Researcher: Which surface of the bacterial 3-oxoacyl-[acyl-carrier-protein] reductase does this 93-residue minibinder cover?

Target: MTEQRVLVTAAASGIGREIALAFKNAGARVHAADINAEGLEQLEGITTSVTDVSDSAQVTQCVADAVEAMGGIDVLINCAGIAGPTAPFGDITPEQWNSVIGVNLLGTIAMTREVLPYLTQNETSSLIFISSLGGRFGYQNRAPYAVTKRGLIALTETLAIELGEQGVRVNAIAPGAVAGERIERVINGRAQAEGKSYEQAKAEMLGKQSLKYFTDPADIAQLCVFIASPAGKSISGATLPIDGNSASA

Starting binder: GDDRGSSEEQEERDKAALEQSFDFLMQLVAQNPSPSLLKEAVKEGMEALEKQYKRNGVSEEMREKAQAVFQVMLKDVEEEEEEERRRRRRRRR

Backbone model:
Amino acid sequence: MTEQRVLVTAAASGIGREIALAFKNAGARVHAADINAEGLEQLEGITTSVTDVSDSAQVTQCVADAVEAMGGIDVLINCAGIAGPTAPFGDITPEQWNSVIGVNLLGTIAMTREVLPYLTQNETSSLIFISSLGGRFGYQNRAPYAVTKRGLIALTETLAIELGEQGVRVNAIAPGAVAGERIERVINGRAQAEGKSYEQAKAEMLGKQSLKYFTDPADIAQLCVFIASPAGKSISGATLPIDGNSASA
Amino acid sequence: GDDRGSSEEQEERDKAALEQSFDFLMQLVAQNPSPSLLKEAVKEGMEALEKQYKRNGVSEEMREKAQAVFQVMLKDVEEEEEEERRRRRRRRR
Repeated sequence: MTEQRVLVTAAASGIGREIALAFKNAGARVHAADINAEGLEQLEGITTSVTDVSDSAQVTQCVADAVEAMGGIDVLINCAGIAGPTAPFGDITPEQWNSVIGVNLLGTIAMTREVLPYLTQNETSSLIFISSLGGRFGYQNRAPYAVTKRGLIALTETLAIELGEQGVRVNAIAPGAVAGERIERVINGRAQAEGKSYEQAKAEMLGKQSLKYFTDPADIAQLCVFIASPAGKSISGATLPIDGNSASA
Repeated sequence: GDDRGSSEEQEERDKAALEQSFDFLMQLVAQNPSPSLLKEAVKEGMEALEKQYKRNGVSEEMREKAQAVFQVMLKDVEEEEEEERRRRRRRRR
């Protein structure tokens, strides 16, 4: 257990929220950033900034807020991103490309660049990018998402090399299909649409992975805590899948 | 061609379209976006996939099934947005 100072983006909901809570429960000081002010208000004992990562002035303010609240930053978790369009490559517009690149890649880069001076001031620091199954495999009809999530893997490997002597470890986590109420609704919708049992619909959706259950978002969060802990000191430059051993996106 | 082969090709196209629709929804929900972002993404994908399915010869019956799937998700997301607004009003008061 350590008193790490942790900044998490997209922390108001989903995986980002689970990560923020897991670090808090592990004894860290946590600062949470998200565009959704209402979701941030529900985080007890966690300082917050309302932040659109695609806006550089808001990124600057967010990091200033985090440093004021925590006295520095030991861990940055980059979880912000958007899905982007679902369409054949030729139907995706330049505007759609710019939007996805602006958030998933450039916004993540801006946050990392702003936090970097604080990470390099510590004896050890951890930088984690949340990639995706779609960043590791080809991903039909999702080119901007796939390109940006793959870009985070390249960034991980590059920064791990550049920052290692300064005590900064850099890793990516690539989740697959994550358990939750919304995925349960998709399973039920499939069962109804195809006249199949819940178990049959669930089995079909898990068919691409060898472990036949969806990934618990709390387990993704605990992996982040482990990577950032002293036990993770030899893990850098890695992309760590947590996807039930999926064969494809 | 053989009617059996033509019928099998139609069935394969229809099955692939329905699978693609559920894969799309699963991919979106796995990211756990805000309700407003999810609603926008589902509406955009619903329109784009319908055009693709029609162009690719997916049957009208299957395209209607895919649309129904998207409409259920939209209704769920709209209920999530309404619940959030009710929480905000209660906390302000």

Modeller: Its three helices cover the target helix around R182 to E194 and loops near G14, T86 and Y139. All structures and binding effects here come from calculation rather than experiment. Each mutant is built on and compared with the baseline, the best design so far.

Researcher: What do N to D at binder position 32 and E to Q at 44 do?

Modeller: They are predicted to be neutral, so the baseline stays. A hydrogen bond to target R182 becomes a salt bridge, and binder Q44 sits closer against target P85, without evident net benefit.

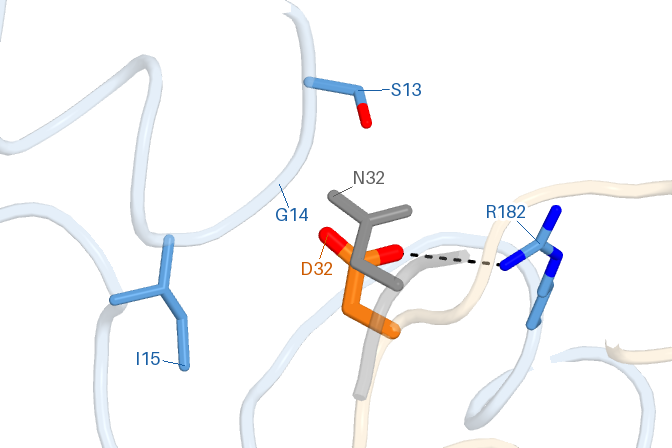
N to D at position 32 near target G14 and R182, with the old side chain gray, the new orange and target residues blue. The close-ups each come from a single predicted structure, whose polar contacts are dashed; the text counts only contacts that most of the models share.

Researcher: And E to Q at position 44 with E to S at 80?

Modeller: Predicted affinity falls. Binder Q44 only grazes the target, while serine gives up the third helix's salt bridges from E80 to target R182 and R185, a plausible cause.

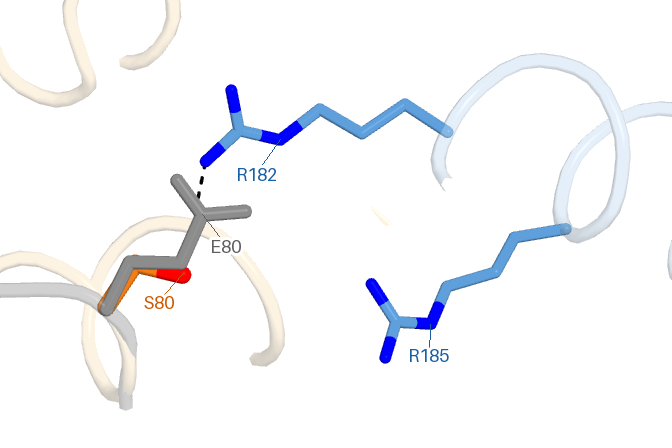
E to S at position 80, beside target R182 and R185.

Researcher: What about L to A at position 18 and V to M at 69?

Modeller: Predicted binding is far weaker, with no reliable placement of the binder. Its L18 originally rests against target E194, and V69 brushes target A193. Either shrinking the former or enlarging the latter could spoil the fit.

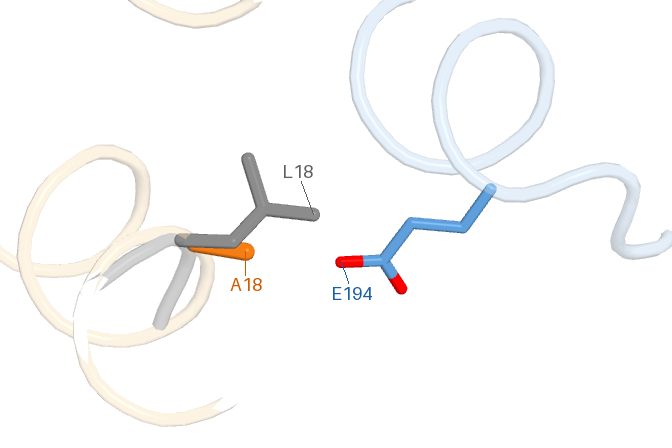
L to A at position 18, beside target E194.

Researcher: How about L to E at position 37 and A to V at 48?

Modeller: Predicted affinity rises, and this becomes the baseline. These second-helix positions go from marginal contact to resting on target I82 and P88, respectively. Binder E44 also gains a hydrogen bond to the target's T86 backbone, suggesting a snugger fit along this loop.

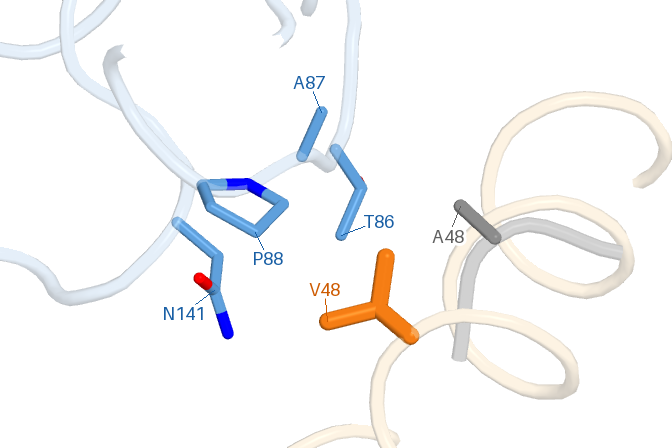
A to V at position 48, near target T86 and P88.

Researcher: Next, A to Y at position 30 and Q to K at 31?

Modeller: They are expected to reduce affinity sharply, and no dependable complex emerges. In the baseline, A30 lies against target A177 and Q31 hydrogen-bonds to target Y139 and R142. Tyrosine may be too bulky, or lysine may repel the arginine.

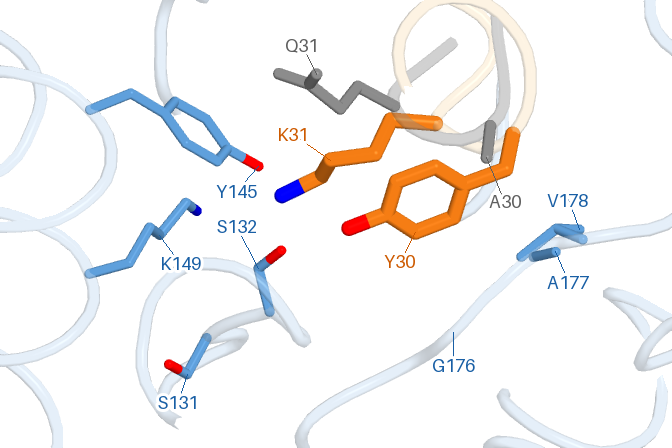
A to Y at position 30 and Q to K at 31, overlaid on the earlier pose near target Y145, K149 and A177.

Researcher: What follows from F to M at position 22 and E to Y at 37?

Modeller: The pair is predicted to be harmful. Binder Y37 still meets target I82, but M22 keeps target R190 while losing G189 and A193. Phenylalanine's broad ring probably covers that helix better.

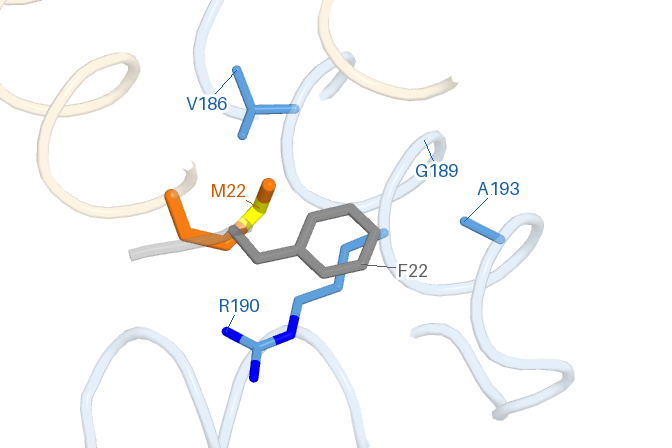
F to M at position 22, near target G189, R190 and A193.

Researcher: Suppose N to D at position 32 returns, with A to Q at 41?

Modeller: Predicted binding is stronger, and both are kept. Binder D32 turns glancing contacts into a salt bridge with target R182 and a hydrogen bond to the G14 backbone. The longer binder Q41 reaches target A83. Neither replacement is tested alone, so credit is uncertain.

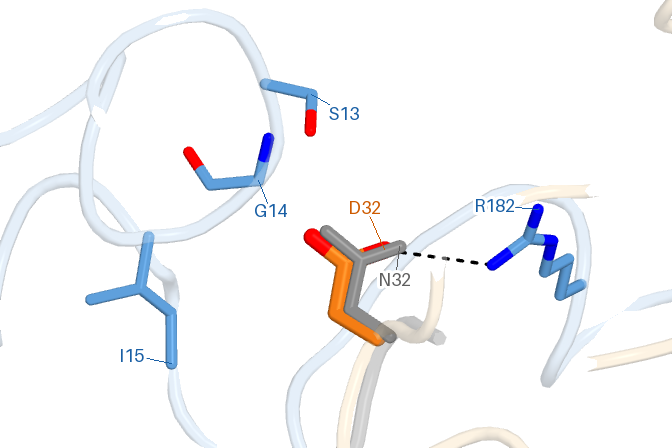
N to D at position 32, among target S13, G14, I15 and R182.

Researcher: And L to P at position 18, E to L at 37 and V to A at 48?

Modeller: Predicted affinity falls steeply, leaving no trustworthy binding arrangement. The baseline residues touch target E194, I82 and P88, respectively. Proline may distort the first helix, while the other replacements undo an earlier gain.

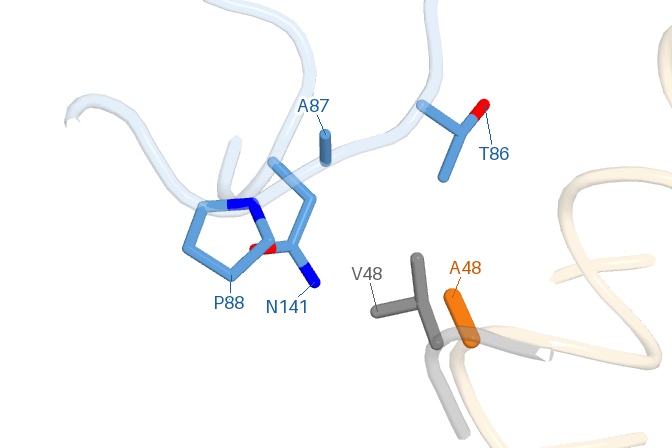
V to A at position 48, overlaid on the earlier pose near target T86 and P88.

Researcher: What of K to R at position 65 and E to A at 80?

Modeller: This mutant is predicted to be deleterious. Binder R65 preserves the hydrogen bond to target A193's backbone but fits less closely. Alanine loses the salt bridges to target R182 and R185, again suggesting that the acid matters.

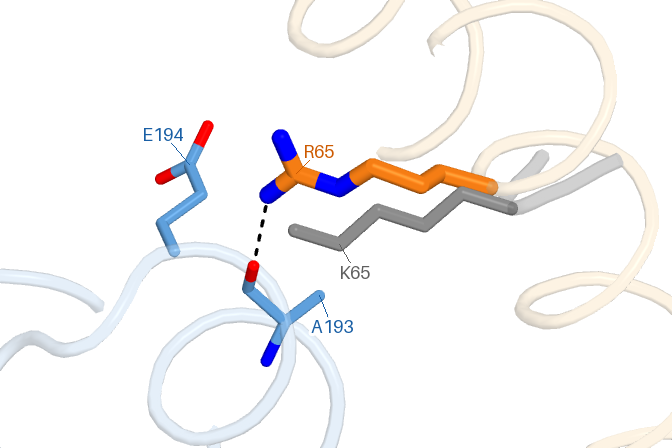
K to R at position 65, beside target A193 and E194.

Researcher: How do Q to H at position 27 and D to V at 76 fare?

Modeller: Predicted binding is much weaker. Histidine trades a hydrogen bond to target A249's backbone for one to Y139, and valine still touches target R185. Elsewhere, binder F22, D23 and V29 lose contacts along the target helix, though these changes don't clearly explain so large a drop.

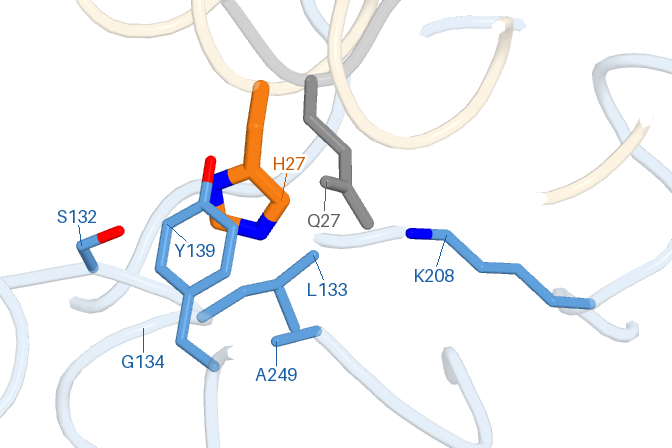
Q to H at position 27, near target Y139 and A249.

Researcher: What about K to Q at position 15 and Q to M at 31?

Modeller: They are expected to enhance affinity and join the baseline. Binder Q15 hydrogen-bonds to target E194, where lysine has no lasting contact. Methionine sacrifices glutamine's hydrogen bonds but nestles among target A83, Y139, R142 and Y145, whose nonpolar surfaces may suit it. Either replacement could drive the gain.

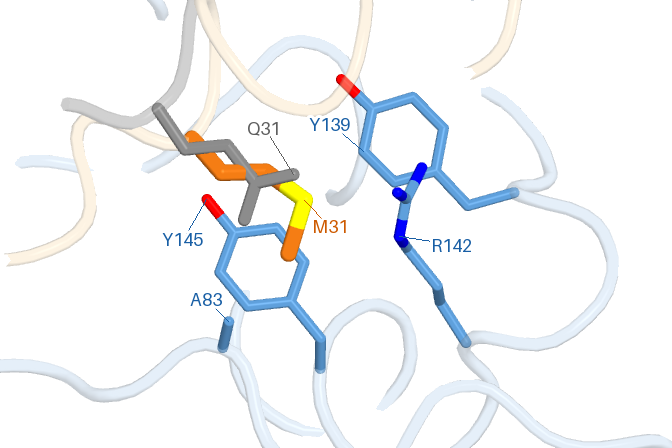
Q to M at position 31, among target A83, Y139, R142 and Y145.

Researcher: And F to Y at position 24 with E to Q at 44?

Modeller: Predicted affinity falls. Tyrosine keeps contact with target T86 but loses R142, and glutamine drops the hydrogen bond to target T86's backbone. Both losses might contribute, although binder Q44 also appears in an earlier neutral pair.

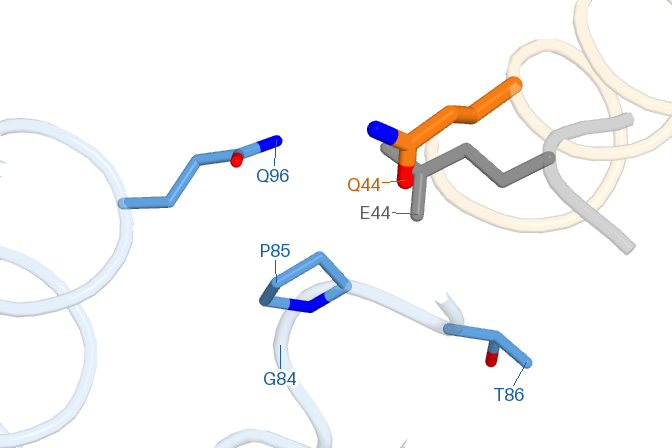
E to Q at position 44, near target P85, T86 and Q96.

Researcher: What happens with M to Q at position 73 and R to S at 88?

Modeller: Weaker binding is predicted. Glutamine only skims target R185 and V186, which methionine lies against, and serine forfeits a salt bridge to target E38. Polar contacts from the binder's first helix also disappear, so the cause is ambiguous.

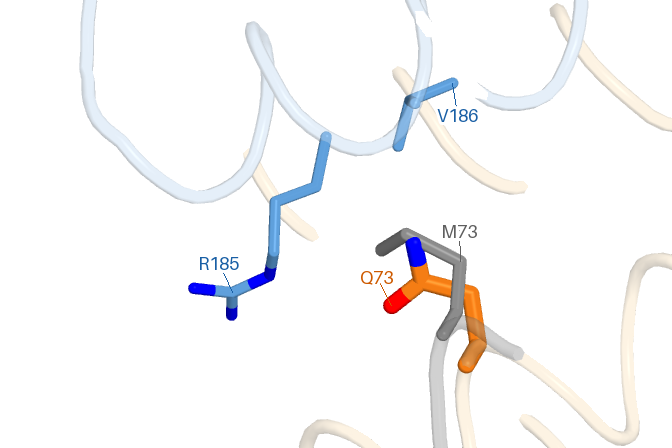
M to Q at position 73, beside target R185 and V186.

Researcher: And E to N at position 19, L to F at 25 and M to Q at 73?

Modeller: Together they are predicted to be beneficial, and all carry forward. Asparagine exchanges a salt bridge with target R190 for a hydrogen bond, and phenylalanine offers target V186 a larger hydrophobic face. Glutamine now replaces methionine's nonpolar contacts with a hydrogen bond to target R185's backbone, so its value may depend on the accompanying replacements.

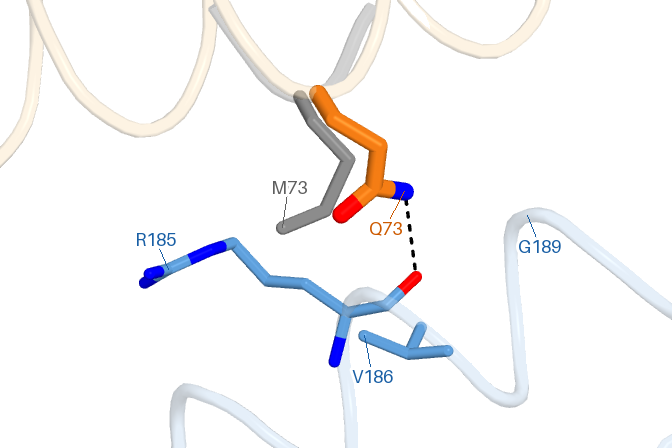
M to Q at position 73, near target R185, V186 and G189.

Researcher: What about S to P at position 34 and Y to F at 53?

Modeller: Predicted affinity is essentially unchanged, and the baseline stands. Proline, like serine, only brushes the target near R182, and neither aromatic residue makes a persistent target contact.

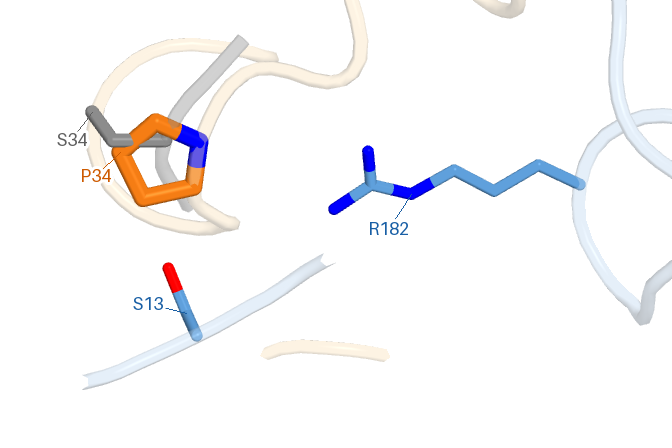
S to P at position 34, near target S13 and R182.

Researcher: Which design is best overall?

Modeller: The current baseline, whose predicted binding is far stronger than the starting binder's. It carries Q15, N19, F25, M31, D32, E37, Q41, V48 and Q73.

Its sequence is: GDDRGSSEEQEERDQAALNQSFDFFMQLVAMDPSPSELKEQVKEGMEVLEKQYKRNGVSEEMREKAQAVFQVQLKDVEEEEEEERRRRRRRRR

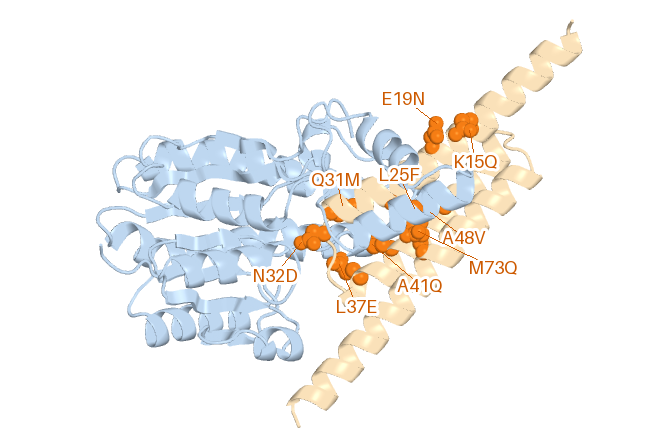
The final complex, with the target pale blue, the binder pale orange and side chains that differ from the start as orange spheres.

Researcher: So what does this target want from a binder?

Modeller: The predictions favor a hydrophobic face on the first helix: leucine at 18 against target E194, aromatic rings at 22 and 25 along target V186 to A193, methionine at 26 by target M205 and F214, a small residue at 30, and methionine at 31 beside target Y139 and Y145.

Around it, they favor hydrogen-bonding side chains. Binder Q15, N19, K65 and Q73 engage the target helix, and binder D32 meets the backbone of target I15. Binder E37, Q41 and E44 bond to the target backbone from A83 to T86, with valine at 48 covering target P88. An acid at binder position 80 complements target R185.

They disfavor mutants with alanine or proline at 18, methionine at 22, histidine at 27, bulk at 30 combined with positive charge at 31, or no acid at 80. Because the replacements come in groups, these preferences for individual positions remain inferences.